# Nanobody mutations against a Pedobacter response regulator

The target was a response regulator transcription factor from an unclassified Pedobacter, possibly a single domain of it.

Target sequence: MKRIFVLEKDSDILSIISLILHEEGFVVEGVKTVQELRGLLEKRKPNAILLDVISPYFEEAEFCKSLKSSKISRDIPIIVLSTNNQVKEALAKVCADDVISKPFDLNDLISSVKNQLVA

Starting nanobody (VHH), numbered sequentially like the target: QVQLVESGGGLVQAGGSLRLSCAVSGRTSIIYAYGWFRQAPGKEREFVAGITPSGGVTYVADSAKGRFTISRDNAKNSVYLQMDSLKPEDTALYYCAAIPRDARLGGRIDDENLYWGQGTQVTVSS

Co-folded model of the target and the binder:
Amino acid sequence: MKRIFVLEKDSDILSIISLILHEEGFVVEGVKTVQELRGLLEKRKPNAILLDVISPYFEEAEFCKSLKSSKISRDIPIIVLSTNNQVKEALAKVCADDVISKPFDLNDLISSVKNQLVA
Amino acid sequence: QVQLVESGGGLVQAGGSLRLSCAVSGRTSIIYAYGWFRQAPGKEREFVAGITPSGGVTYVADSAKGRFTISRDNAKNSVYLQMDSLKPEDTALYYCAAIPRDARLGGRIDDENLYWGQGTQVTVSS
Repeated sequence: MKRIFVLEKDSDILSIISLILHEEGFVVEGVKTVQELRGLLEKRKPNAILLDVISPYFEEAEFCKSLKSSKISRDIPIIVLSTNNQVKEALAKVCADDVISKPFDLNDLISSVKNQLVA
Repeated sequence: QVQLVESGGGLVQAGGSLRLSCAVSGRTSIIYAYGWFRQAPGKEREFVAGITPSGGVTYVADSAKGRFTISRDNAKNSVYLQMDSLKPEDTALYYCAAIPRDARLGGRIDDENLYWGQGTQVTVSS
């Protein structure tokens, strides 16, 4: 069973994403802050990370980059959600294995997660 | 084509309980989750609780944790919201919703993205 960590500040969206991914057969651990996500990563390694990033200049963008610099986490696929085209351009070449525009279709989210987990 | 019909709303004193019911009919195979949302006067509609179709996983909004429980009866195609320890702040129009696989998230929730019931009024007096 595959484990997904989700960082999303909006608790309604986080709850809905978590419900949908659970229905698809994933184990989902959702958090609202970068610090909470760091805490999860200290305890266990997920199969993918879903990361909501608001701005290329904010903490979440730097965290995305740091995950690819770390031996522990560099191989974990990262899917970035964002409304901001600058985030998409800034991170797609650096840390994100896929980038999804918000608002997004749930089908597109599910497909992205499954594609990153094909092994 | 999914139809949702809510019932069970009403007037209750603070500290009381109500159980909302949502009868689901139509093509449920495309539904990824069911949920309850609410809208108080002058506010945007907000998530209250959600449940997977299997009933194995639930989420409850922070404002309702420990007080509200969502459940599902697959045999009756029904979704329930048990509301205990009600507060005046819980006064709202409560909507049952079904979240299809092709729903859109990260913008505002509207009729194009989810299937909605007509709403049932819950009024909590002090």

All structures and outcomes below are model predictions, plausible but untested by experiment.

## Step 1: p.Val57Thr

The CDR2 mutation p.Val57Thr was predicted to be harmful relative to the starting design, the initial reference. Threonine kept valine's contact with target His22 and added a hydrogen bond to Glu23. However, binder Tyr32 lost packing against target Glu23 and Glu24, and binder Ala33 left target Leu19, possibly offsetting the new bond.

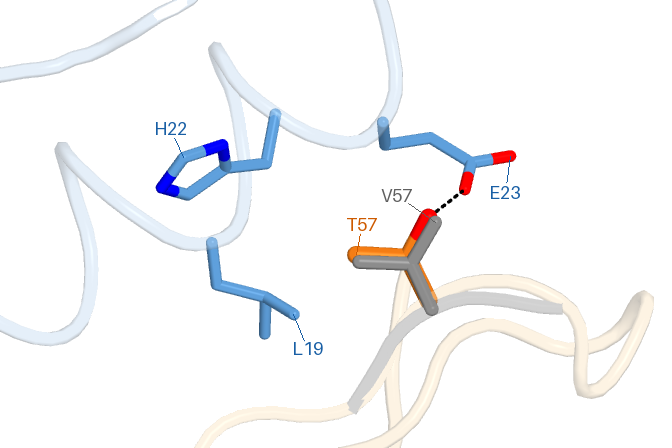
p.Val57Thr (old side chain gray, new orange) beside target Leu19, His22 and Glu23 (blue), with the old binder superimposed on the new pose. Dashes in these pictures mark polar contacts in a single prediction; some don't hold up in repeat predictions, and the text doesn't count them.

## Step 2: p.Ala33Leu

With p.Ala33Leu in CDR1, predicted affinity decreased. Alanine had rested against target Leu19, and leucine reached Ile20 as well. Binder Tyr32 again lost packing against target Glu23 and Glu24, and binder Pro53 left Glu23, suggesting that the extra bulk displaced its neighbours.

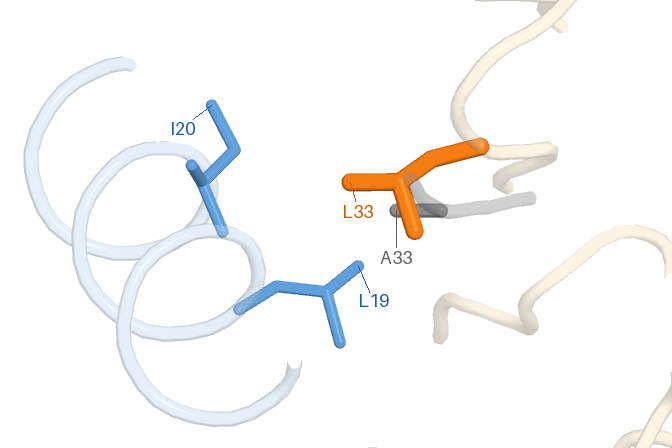
p.Ala33Leu with target Leu19 and Ile20.

## Step 3: p.Arg101Ile

The CDR3 mutation p.Arg101Ile was expected to hurt severely. Arginine had formed a salt bridge with target Glu24 and hydrogen bonds with Asn107, despite lying near the like-charged Lys114. The variant could not be placed reliably on the target. A branched, nonpolar side chain may suit this loop position poorly.

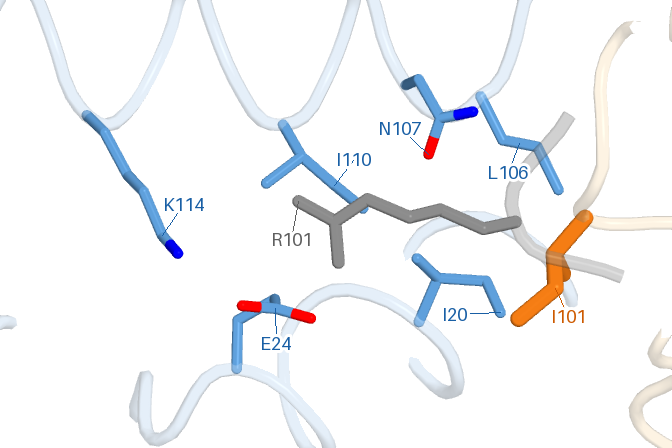
p.Arg101Ile with target Ile20, Glu24, Leu106, Asn107, Ile110 and Lys114.

## Step 4: p.Asp102Gly

In CDR3, p.Asp102Gly was predicted to be harmless, though it brought no gain and was not kept. Aspartate had only grazed target Asp105 and Asn107, and glycine still grazed Asp105. This side chain apparently contributed little.

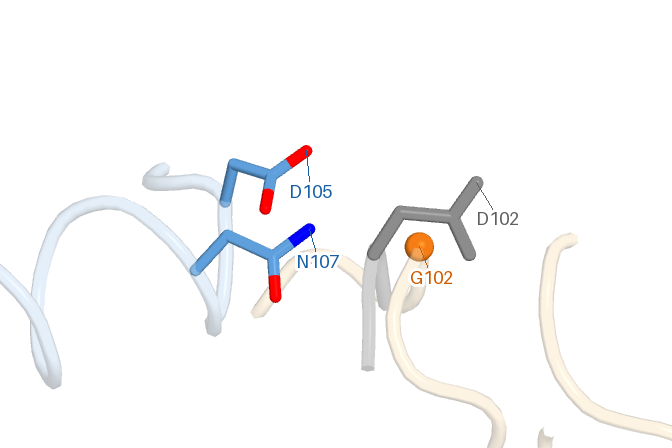
p.Asp102Gly with target Asp105 and Asn107.

## Step 5: p.Ile99Gly + p.Gly107Ser

The CDR3 pair p.Ile99Gly + p.Gly107Ser gave a far poorer predicted binder. Binder Ile99 had lain against target Ile16, while binder Gly107 had just brushed target Pro103. No dependable pose emerged. Removing a hydrophobic side chain could explain this, but the step did not separate the two mutations.

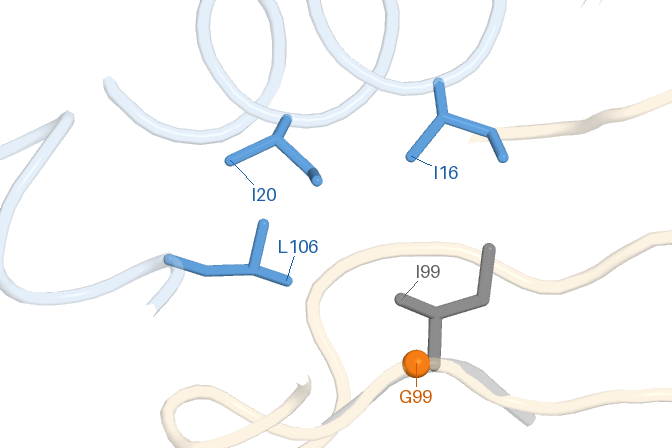
p.Ile99Gly with target Ile16, Ile20 and Leu106.

## Step 6: p.Gly55Arg + p.Ala103Leu

The modelled interaction became much stronger with p.Gly55Arg + p.Ala103Leu, and this variant became the reference. In CDR2, Gly55 had made no stable contact, whereas arginine lay against target Glu23 and hydrogen-bonded to its backbone. Binder Thr52 and Val57 also engaged Glu23, although binder Pro53 left it. In CDR3, Leu103 retained alanine's packing and backbone hydrogen bond with target Leu106. A positive charge near an acidic patch and a larger hydrophobe beside a leucine are both plausible benefits, but neither was tested alone.

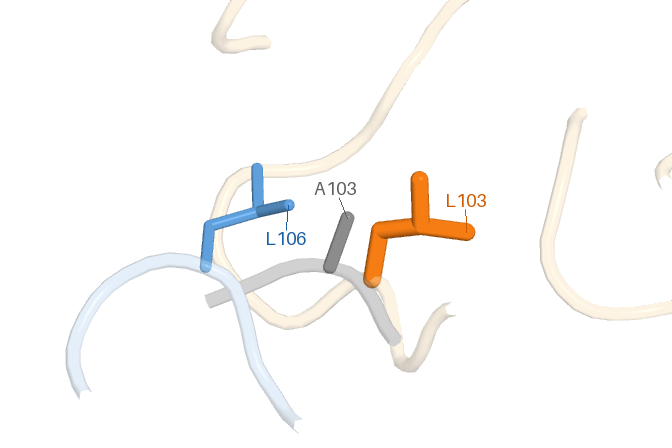
p.Ala103Leu with target Leu106.

## Step 7: p.Ser54Arg

Adding p.Ser54Arg in CDR2 increased predicted affinity, and the mutation was carried forward. Serine's hydrogen bond to target Glu23 became a salt bridge, and binder Gly106 gained a backbone hydrogen bond to target Lys102. A long, positively charged side chain probably complemented this acidic stretch of helix better.

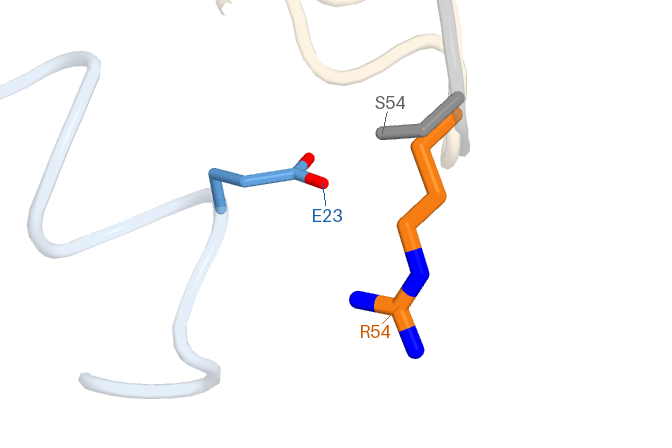
p.Ser54Arg with target Glu23.

## Step 8: p.Ile99Ser

The mutation p.Ile99Ser was predicted to be very harmful. In the reference, binder Ile99 made only slight contact with target Ile16 and Leu106, yet serine left the complex without a credible pose. Such light contacts hardly explain the loss; a hydrophobic residue here may also support the shape of CDR3.

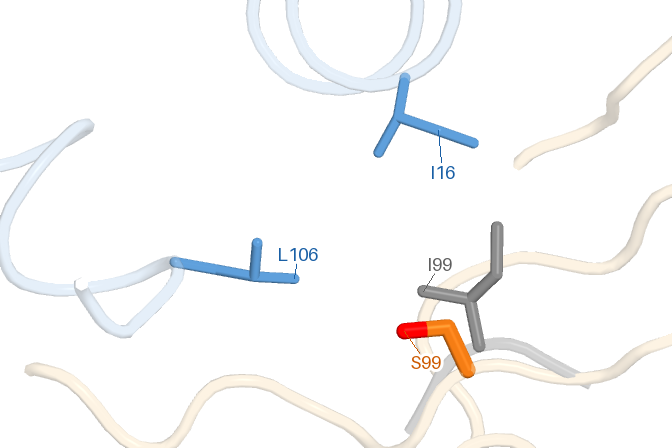
p.Ile99Ser with target Ile16 and Leu106, the variant superimposed on the earlier design's pose.

## Step 9: p.Ile99Val + p.Arg101Lys

Predicted affinity was essentially unchanged by p.Ile99Val + p.Arg101Lys, so the reference stood. Valine no longer reached target Ile16, but both new residues still skimmed Leu106, like their predecessors. Binder Arg104 gained a salt bridge with target Asp105, while binder Gly106 lost its bond to target Lys102. Preserving a branched hydrophobe and a long cation, respectively, probably made the pair tolerable.

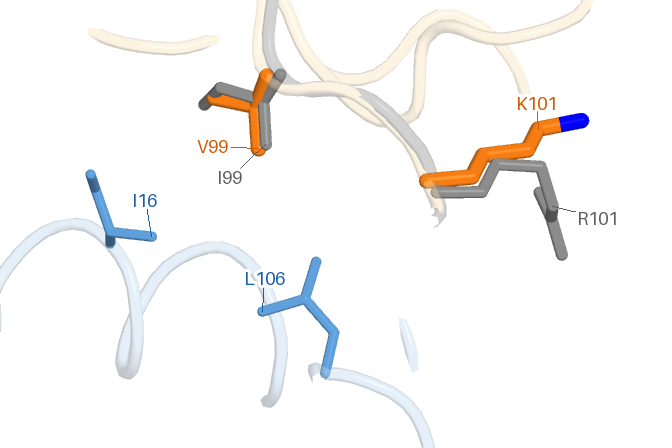
p.Ile99Val + p.Arg101Lys with target Ile16 and Leu106.

## Step 10: p.Tyr32Asp + p.Tyr59Phe

Together, p.Tyr32Asp + p.Tyr59Phe made the modelled interaction much weaker. In CDR1, Tyr32 had contacted target Ile20 and Glu23 and hydrogen-bonded to Glu24. Aspartate kept only Ile20 and brought a negative charge near the glutamates. In CDR2, Phe59 retained tyrosine's contacts with target Ser15 and Leu19 but lost Ser18 and His22. Either change could have been responsible, and a new salt bridge from binder Arg54 to target Glu24 did not compensate.

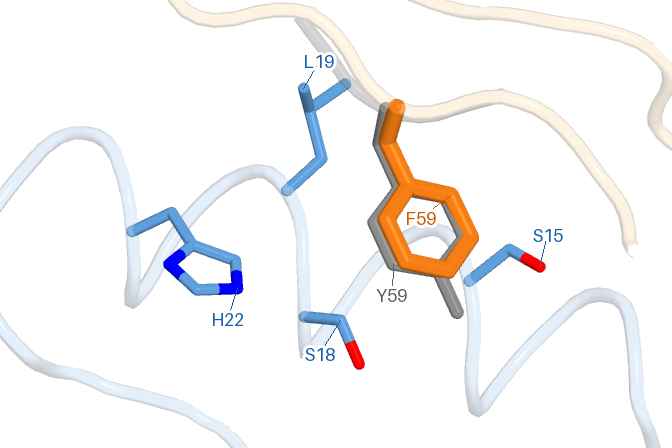
p.Tyr59Phe with target Ser15, Ser18, Leu19 and His22.

## Step 11: p.Arg101Ile

Applied to the current reference, p.Arg101Ile produced a far poorer predicted binder. Arginine and isoleucine alike made only marginal contact with target Leu106, and binder Gly106 lost its bond to target Lys102. The contacts explain little, and the salt bridge lost in step 3 was already absent. Since lysine had been tolerated, charge or loop conformation may matter here.

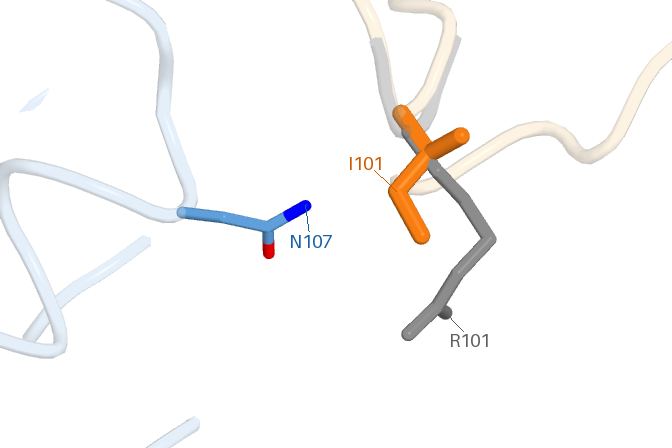
p.Arg101Ile with target Asn107.

## Step 12: p.Gly50Phe + p.Leu105His

The combination p.Gly50Phe + p.Leu105His was expected to hurt greatly. Gly50 in CDR2 had sat at the edge of target Leu19. Leu105 in CDR3 had nestled against target Ile16 and Phe104, with a backbone hydrogen bond to the latter. The variant's placement was uncertain. Phenylalanine may have crowded the interface, or polar histidine may have mismatched the hydrophobic patch.

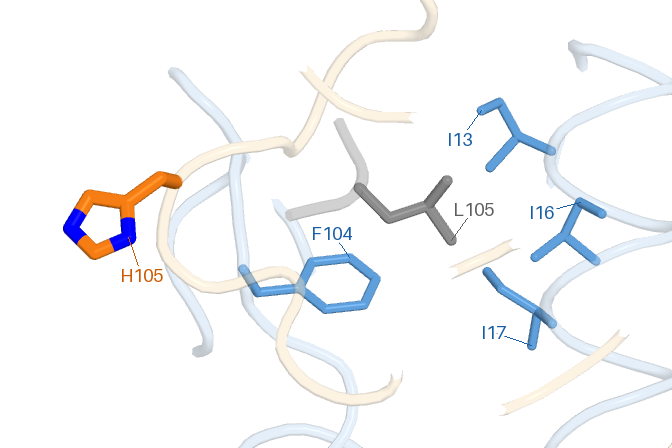
p.Leu105His with target Ile13, Ile16, Ile17 and Phe104, the variant superimposed on the earlier design's pose.

## Step 13: p.Tyr32Val

On its own, p.Tyr32Val decreased predicted affinity. Valine still met target Ile20 but lost tyrosine's packing against Glu23 and hydrogen bond to Glu24. Binder Gly106 also lost its bond to target Lys102. Bridging the hydrophobic and acidic residues seemed to require tyrosine's reach and hydroxyl.

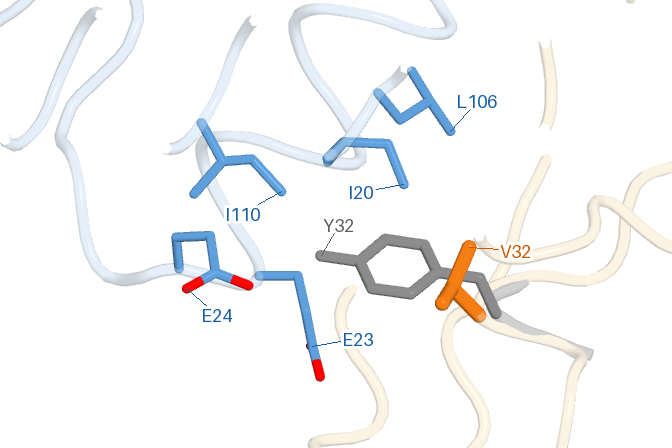
p.Tyr32Val with target Ile20, Glu23, Glu24, Leu106 and Ile110.

## Step 14: p.Gly107Ser

Alone, p.Gly107Ser was predicted to be helpful, and it entered the reference. Glycine had lightly contacted target Ile13; serine also approached Asp10, Thr83 and Lys102. These contacts were too faint to explain the gain clearly, though serine may have steadied CDR3. The result points to p.Ile99Gly as the likelier problem in step 5, albeit in a different background.

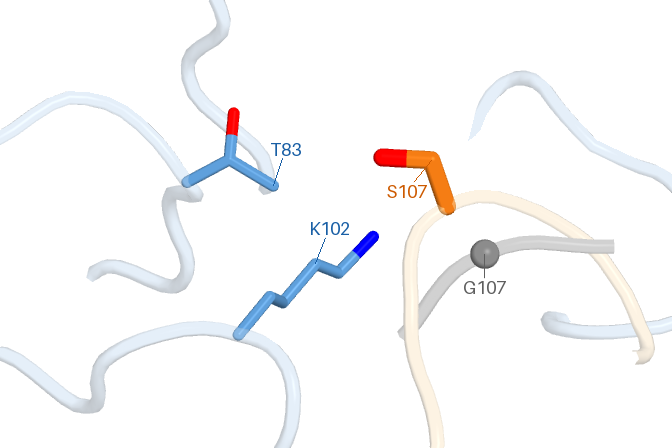
p.Gly107Ser with target Thr83 and Lys102.

## Step 15: p.Tyr32Thr + p.Thr52Arg

Predicted affinity decreased sharply with p.Tyr32Thr + p.Thr52Arg. Thr32 lost tyrosine's contacts with target Ile20, Glu23 and Glu24 and only grazed Leu106. In CDR2, Arg52 kept threonine's packing against target Leu19 and Glu23 and added Ile20, but lost the hydrogen bond to Glu23. Binder Arg55 also lost its bond to that residue's backbone. Both mutations may have contributed.

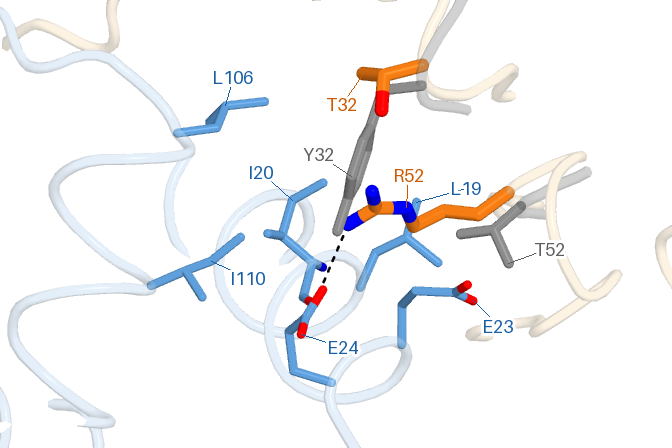
p.Tyr32Thr + p.Thr52Arg with target Leu19, Ile20, Glu23, Glu24, Leu106 and Ile110.

## Step 16: p.Arg54Tyr

The modelled interaction weakened with p.Arg54Tyr. Arginine had formed salt bridges with target Glu23 and Glu24, whereas tyrosine found no lasting contact, and binder Phe47 lost packing against target Asp12. With serine also inferior here, charge rather than size seemed to matter.

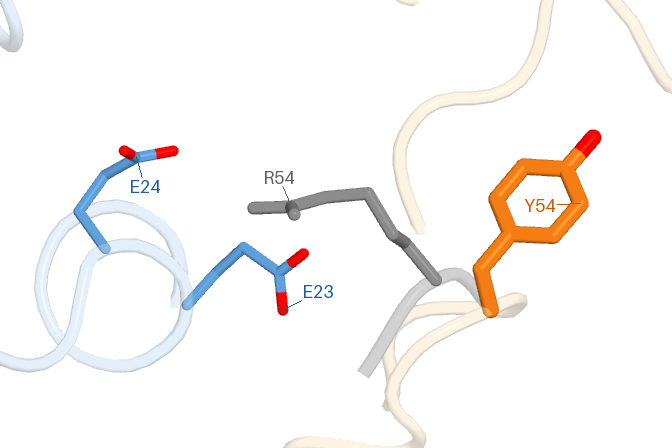
p.Arg54Tyr with target Glu23 and Glu24.

## Final design

The best design was the step 14 reference, carrying p.Ser54Arg + p.Gly55Arg + p.Ala103Leu + p.Gly107Ser. It was a far better predicted binder than the start, with a confidently modelled interface.

Final sequence: QVQLVESGGGLVQAGGSLRLSCAVSGRTSIIYAYGWFRQAPGKEREFVAGITPRRGVTYVADSAKGRFTISRDNAKNSVYLQMDSLKPEDTALYYCAAIPRDLRLGSRIDDENLYWGQGTQVTVSS

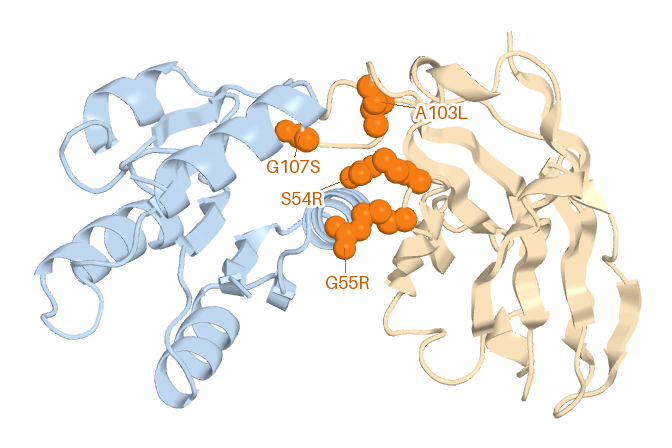
The final complex, with the target pale blue, the binder pale orange and the mutated side chains as orange spheres.

## What the predictions favor for this target

At the target's acidic Glu23 and Glu24, the predictions favor positive charge and hydrogen-bond donors: binder Arg54, supported by Arg55, Thr52 and Tyr32. The ring of Tyr32 also covers target Ile20 and Leu106. Along the same helix, binder Tyr59 spans target Ser15, Ser18, Leu19 and His22, while framework Phe47 meets Asp12 and Ser15.

The target's hydrophobic patch of Ile13, Ile16, Phe104 and Leu106 is matched by aliphatic binder residues at 99, 105 and 109. Binder Leu105 also pairs with the backbone of target Phe104, and binder Arg104 engages the Pro103 backbone and Asp105. The predictions further favor arginine or lysine at binder position 101 and serine at 107, for reasons the contacts leave unclear. Binder Leu103 arrived with Arg55 and made no firm contact in the final model, so its contribution is unknown.

In the binder, the predictions argue against shrinking Tyr32, leucine at 33, an uncharged residue at 54, threonine at 57, tiny or polar residues at 99, and isoleucine at 101. Added contacts were not expected to help when neighbouring ones were lost in exchange.